# Designing a minibinder against a Brevundimonas PemK/MazF toxin

Target sequence: MNRGDIITVAVSGDHGKPRPAVVVQADIVQTGTILVCLMTSDTEKTAPYRLLLQPTPSNGLRKPSLVQADKIYPIALARCGEVIGCLDQTERAMLDLHLLFVLGLGVE

Starting binder sequence: GWADLKRRVRELRRAADRAGDRQVQVFVRALRKAVDLAAAEAAAGPSPVTDSYHRQLLGLYEFIADIFRRRHQ

Predicted complex (target, then binder):
Amino acid sequence: MNRGDIITVAVSGDHGKPRPAVVVQADIVQTGTILVCLMTSDTEKTAPYRLLLQPTPSNGLRKPSLVQADKIYPIALARCGEVIGCLDQTERAMLDLHLLFVLGLGVE
Amino acid sequence: GWADLKRRVRELRRAADRAGDRQVQVFVRALRKAVDLAAAEAAAGPSPVTDSYHRQLLGLYEFIADIFRRRHQ
């Protein structure tokens, strides 16, 4: 799994149903967990901190989905399922923009 | 379109530079990168995907510009 991969994860409170998530942890950072942003197909929940992805062959999505940059979770590697696809270069740049905005990253 | 959005982002960058607003400068730098990549993809062929990029990037531009305006009146 690499940053920008879309994977399935088992998240508590979803009654065991796998959810798509985007890997946001840098590849060089290796712990017992992986940081992800949860995705939702409820596209009516738009906001400046949520990235709407359209299905593409490369990202593997079947329907429009929101990456919730405000919902960052550490997931145990054992709870990560298969890789569905990966973000392309434009989608990664948009994800970076949303994360930078949500996390308030900048030069002091 | 894409040319108009690029122009708006350049103007906001210049305004942020003049104001010395480092937080907005950081946001606009990231916004410009995303706009440049999405515009290049759209130039290869417009699609619902690139239309979606345009709407979202314009919305983020407007949100960042509003933050700048409120901070600097």

The target is a PemK/MazF family toxin from a type II toxin-antitoxin system of Brevundimonas, and the sequence may cover just one domain. The site centres on a target helix that presents Q89, T90, E91, A93, M94, L97, H98, L100 and F101. Beside it lie target D88, a loop and strand running from P48 to T56, and the C-terminal tail. The 73-residue binder meets this surface with its helices 2 and 3.

All structures and changes in binding described here are computed, not measured. Each design is made from the incumbent, the best design so far, and compared with it.

## Around target P48, L52 and the helix's C-terminal end

The first design, F to M at position 63, is predicted to bind better than the start. In binder helix 3, both side chains rest against target P48 and F101. The partners do not change, so the gain may come from flexible methionine fitting between them more easily than a rigid ring. M63 is carried forward.

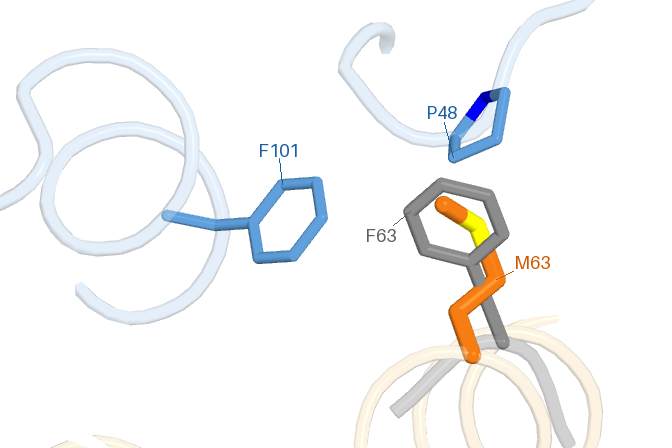
F to M at position 63 beside target P48 and F101, with the old side chain in gray, the new one in orange and target residues in blue. The close-ups each come from a single predicted structure, whose polar contacts are dashed; a bond that most other predictions lack is treated as absent in the text.

With L to Q at position 60, also in helix 3, predicted affinity is about the same. Binder L60 lies against target P48, L97 and H98. Glutamine still meets L97 and H98, and it hydrogen bonds to H98 and the backbone of P48. These bonds may only just repay the cost of taking an amide out of water. The incumbent stays.

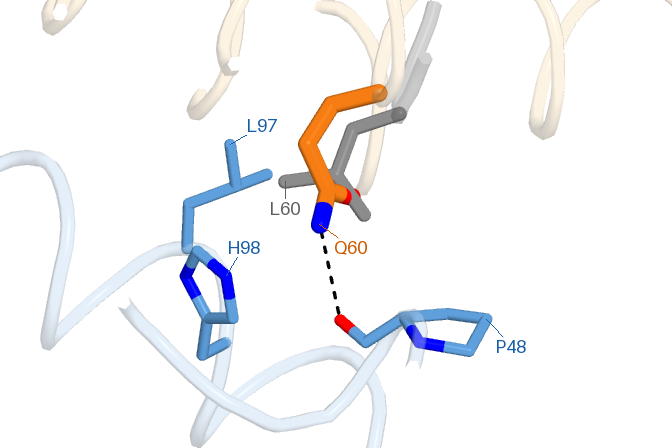
L to Q at position 60, with target P48, L97 and H98.

Predicted affinity decreases with Q to P at position 56. Binder Q56 touches target L52 and M94 and hydrogen bonds to the L52 backbone, while proline keeps only M94. New contacts from binder V49 to target T56 and binder L60 to target F101 do not make up the difference. The lost bond is a likely cause, as is proline's tendency to disrupt a helix. Q56 is retained.

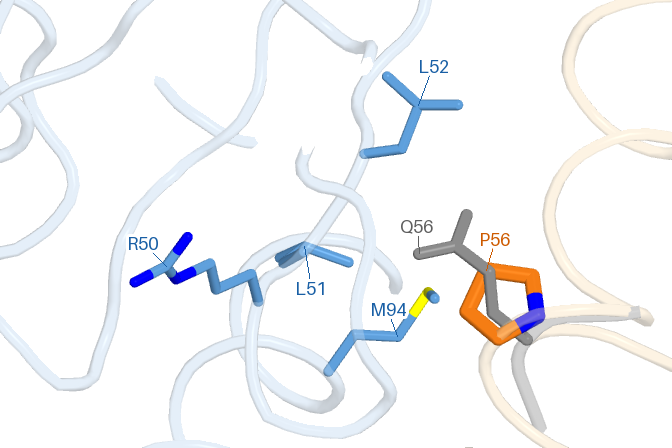
Q to P at position 56, with target R50, L51, L52 and M94.

In helix 2, F to L at position 27 increases predicted affinity. Leucine sits against target L100 and F101, just as phenylalanine does. It remains hydrophobic while taking less room, which may suit this patch better. This design becomes the incumbent, carrying L27 and M63.

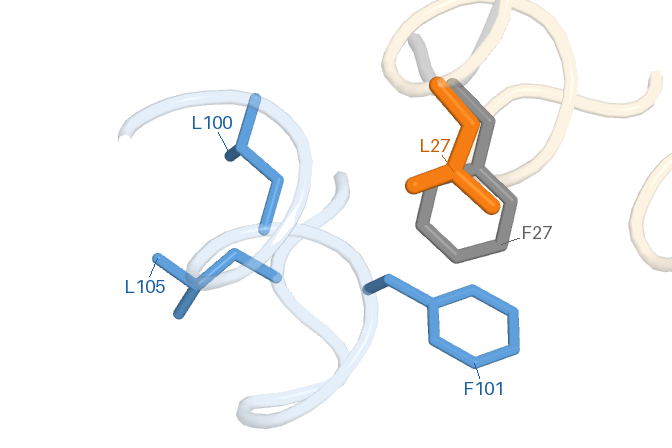
F to L at position 27, with target L100, F101 and L105.

One turn along, L to Q at position 31 leaves predicted affinity essentially unchanged. Either residue contacts target L97, which suggests that the methylene groups of glutamine can stand in for leucine here. The incumbent keeps L31.

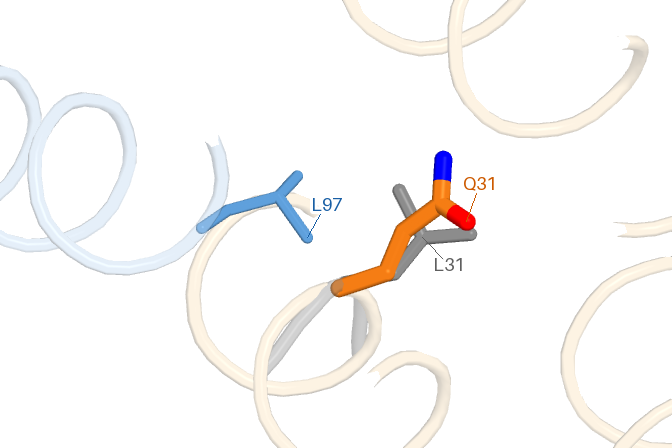
L to Q at position 31, with target L97.

The next design combines R to M at position 22 with S to R at position 52 and is predicted to bind far worse. Binder R22 grazes V107 and E108 in the target's tail, whereas methionine finds no lasting partner. Binder position 52 only brushes target L52 and Q54, before and after.

Elsewhere, binder Q23 gains contact with target G106, but binder Q56 loses both its packing and its backbone hydrogen bond with target L52. That indirect loss may contribute, though it cannot be assigned to either mutation. Neither is kept.

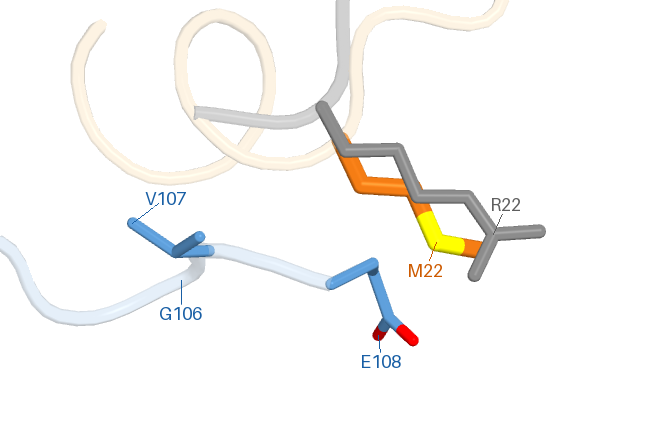
R to M at position 22, with target G106, V107 and E108.

Pairing L to H at position 27 with I to L at position 64 decreases predicted affinity. Binder position 27 still meets target L100 and F101, and position 64 in helix 3 still meets F101, so the contacts do not explain the result. Polar histidine may be a poor match for these hydrophobic partners, but its effect is not isolated. The incumbent stands.

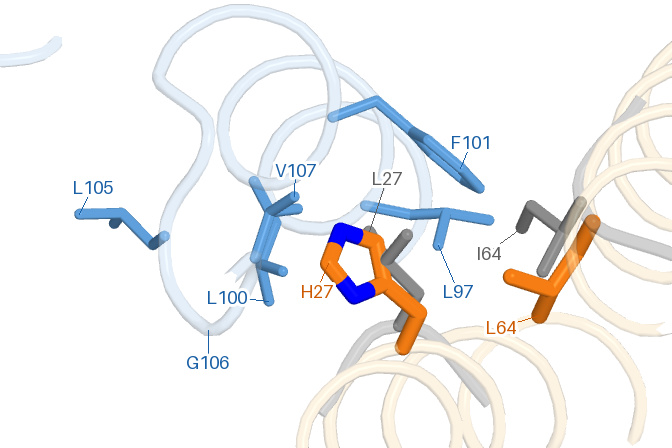
L to H at position 27 and I to L at position 64, with target residues including L97, L100 and F101.

## Along the target helix from Q89 to L97

A to L at position 30 gives a design predicted to bind much worse. In helix 2, alanine sits against target L97, and leucine extends to D96 and L100 as well. More contact is no benefit here: the larger side chain probably crowds a spot where the helices approach closely. A30 stays.

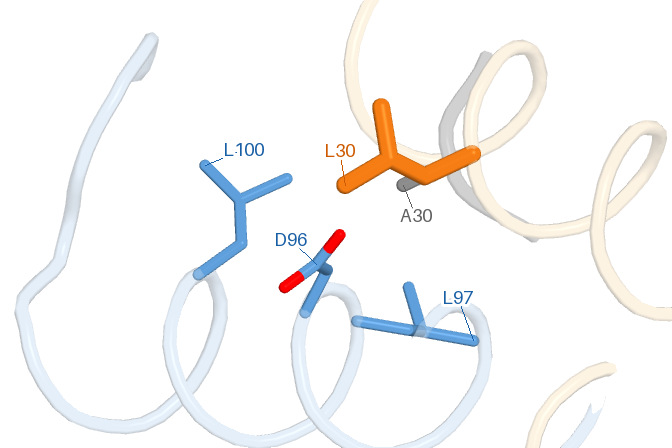
A to L at position 30, with target D96, L97 and L100.

Further along helix 2, L to Q at position 37 decreases predicted affinity. Leucine covers target Q89 and T90, while glutamine reaches only Q89. Polar residues also offer carbon surfaces, such as the methyl group of threonine, and leucine seems better suited to covering them. The mutation is dropped.

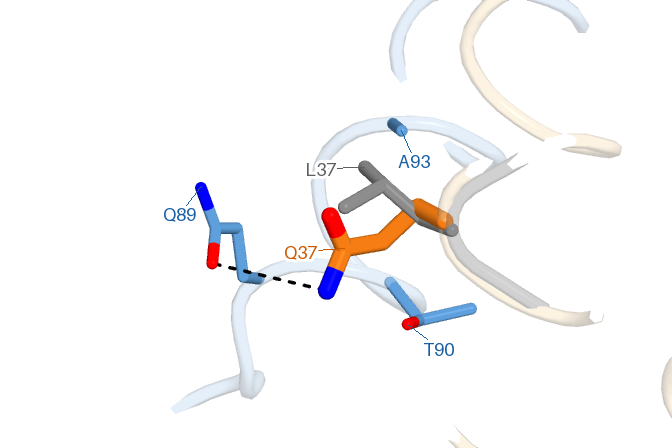
L to Q at position 37, with target Q89, T90 and A93.

The design with Y to A at position 53 is predicted to bind about as well as the incumbent. From helix 3, tyrosine leans on target T90 and M94, and alanine keeps only M94. The ring apparently adds little on balance, despite its place in the interface. The incumbent is unchanged.

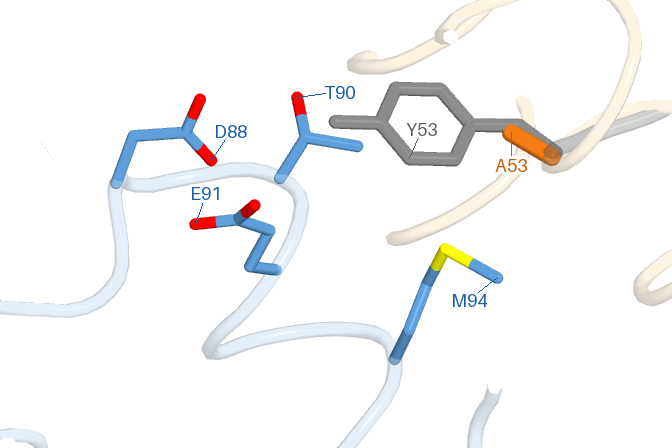
Y to A at position 53, with target D88, T90, E91 and M94.

With A to H at position 38, in helix 2, predicted affinity decreases sharply. Alanine scarcely reaches target T90, whereas histidine presses against T90 and M94 and hydrogen bonds to the T90 backbone. Binder E41 also gains packing with T90. However, binder A34 and Q56 lose target M94, and binder Y53 loses target T90. The ring appears to displace its neighbours, and it is not kept.

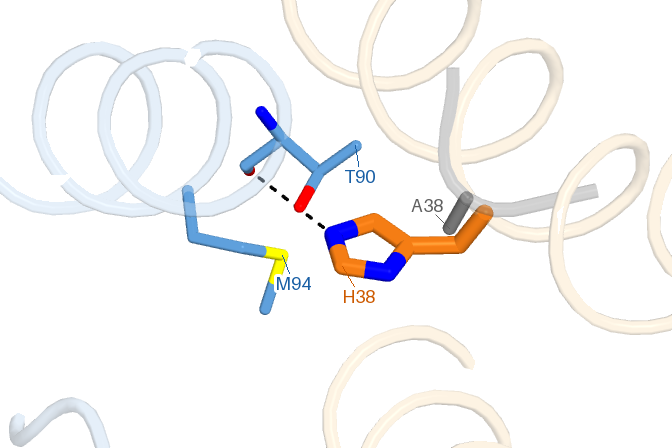
A to H at position 38, with target T90 and M94.

A to M at position 38 is predicted to bind worse than the incumbent. Methionine turns alanine's glancing contact with target T90 into a firm one, binder K33 meets target A93, and binder S52 hydrogen bonds to target Q54. Yet binder A34, Y53 and Q56 lose the same contacts as with histidine. This points to bulk as the problem, with methionine's flexibility perhaps softening the penalty. A38 remains.

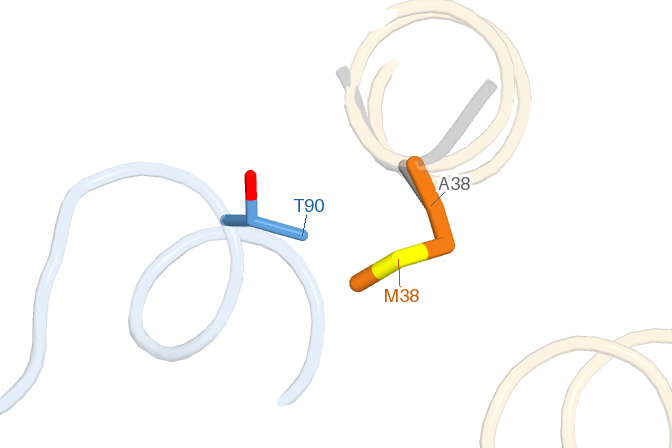
A to M at position 38, with target T90.

Predicted affinity decreases for L to G at position 37. Leucine's contacts with target Q89 and T90 shrink to a faint touch on T90, and glycine may also loosen helix 2. Together with the glutamine result, this suggests that the position benefits from a sizeable nonpolar side chain. L37 is retained.

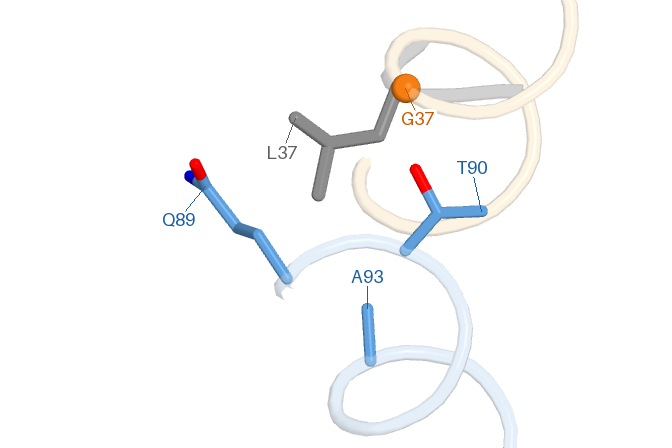
L to G at position 37, with target Q89, T90 and A93.

## The target helix and its flanking strand and loops

A design with A to F at position 30 and Q to M at position 56 is predicted to bind far worse. Like leucine before it, binder F30 spreads beyond target L97 to D96 and L100. Binder M56 touches target L51, L52 and M94 but lacks glutamine's hydrogen bond to the L52 backbone, and binder A34 loses target M94. Crowding and the missing bond both fit earlier results, although their shares cannot be separated. Both mutations are discarded.

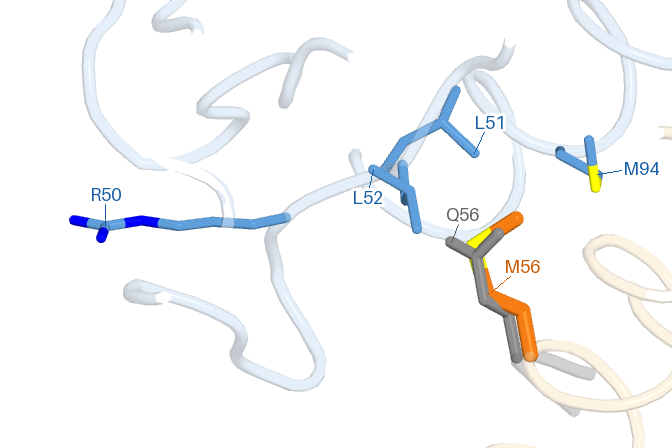
Q to M at position 56, with target R50, L51, L52 and M94.

Combining Y to R at position 53 with L to Q at position 60 increases predicted affinity. Arginine keeps tyrosine's contacts with target T90 and M94, lies along E91, and forms salt bridges with D88 and E91. Glutamine keeps target L97 and H98 and exchanges leucine's packing against P48 and F101 for a hydrogen bond to the P48 backbone. Nearby, binder E41 and V49 settle against target T90 and T56 respectively, binder S52 hydrogen bonds to target Q54, and binder I67 loses target F101.

Q60 alone makes little difference in an earlier incumbent, so charge pairing by R53 is a plausible explanation. R53 is never added alone, however, and the gain belongs to the pair. Both mutations enter the incumbent.

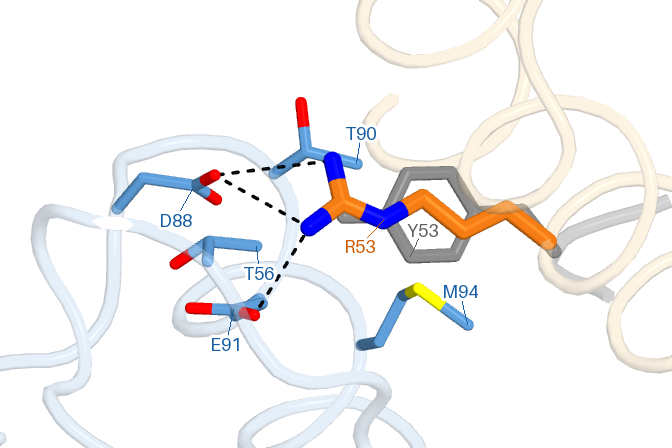
Y to R at position 53, with target T56, D88, T90, E91 and M94.

R to Q at position 22 has no clear effect on predicted affinity. In this incumbent, arginine skims target G106 and E108, while glutamine hydrogen bonds to the E108 backbone. A bond to the very end of a chain, probably mobile and exposed to water, may be worth little. R22 stays.

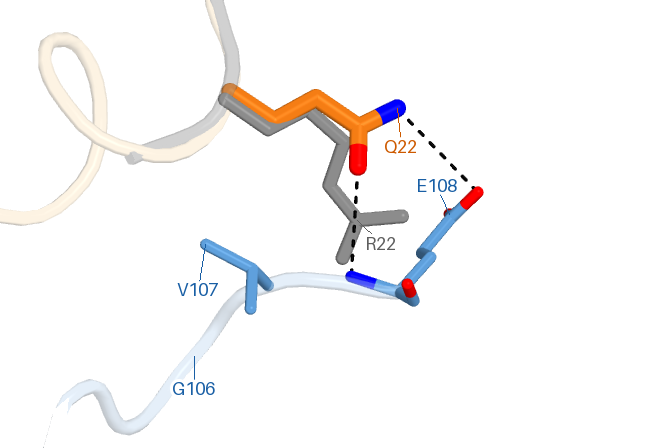
R to Q at position 22, with target G106, V107 and E108.

With V to L at position 49 and R to L at position 53, the design is predicted to bind worse. Binder L49 adds target Q54 to valine's contact with T56. Binder L53 keeps target T90 and M94 but gives up the interactions with D88 and E91, and binder E41 loses its packing against target T90. The missing salt bridges are a likely cause, though L49 may also contribute. Neither mutation is kept.

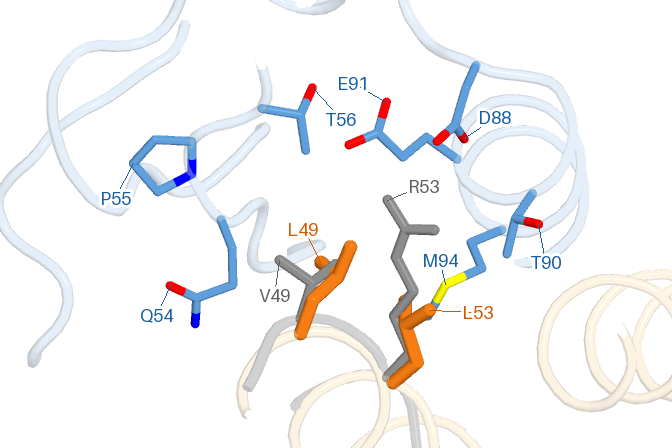
V to L at position 49 and R to L at position 53, with target residues including Q54, T56, D88, T90, E91 and M94.

## The whole interface

The best design overall carries F to L at position 27, Y to R at position 53, L to Q at position 60 and F to M at position 63. It is predicted to bind far better than the start, and its interface is modelled with confidence.

Final binder sequence: GWADLKRRVRELRRAADRAGDRQVQVLVRALRKAVDLAAAEAAAGPSPVTDSRHRQLLGQYEMIADIFRRRHQ

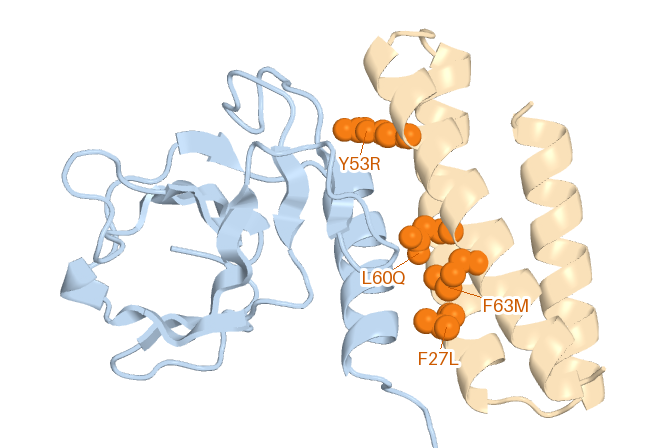
The final complex, with the target in pale blue, the binder in pale orange and side chains that differ from the start as orange spheres.

The predictions favor a binder that lays a closely fitting hydrophobic face along the target helix. Around target P48, L100 and F101, binder L27 and M63 are preferred to phenylalanines. Binder V26, L31, A34 and L57 continue this face in the model, although only position 31 is varied, and it tolerates glutamine. Over target Q89 and T90, binder position 37 favors leucine over glutamine or glycine.

Beside this face, the predictions favor polar side chains with specific partners: binder Q56 for the backbone of target L52, and the combination of binder R53 for the acidic D88 and E91 with binder Q60 for the P48 backbone. They argue against changes that break the hydrogen bond from Q56 or the salt bridges from R53. They also favor alanine at binder positions 30 and 38, where every design with a larger side chain gains local contacts yet is predicted to bind worse.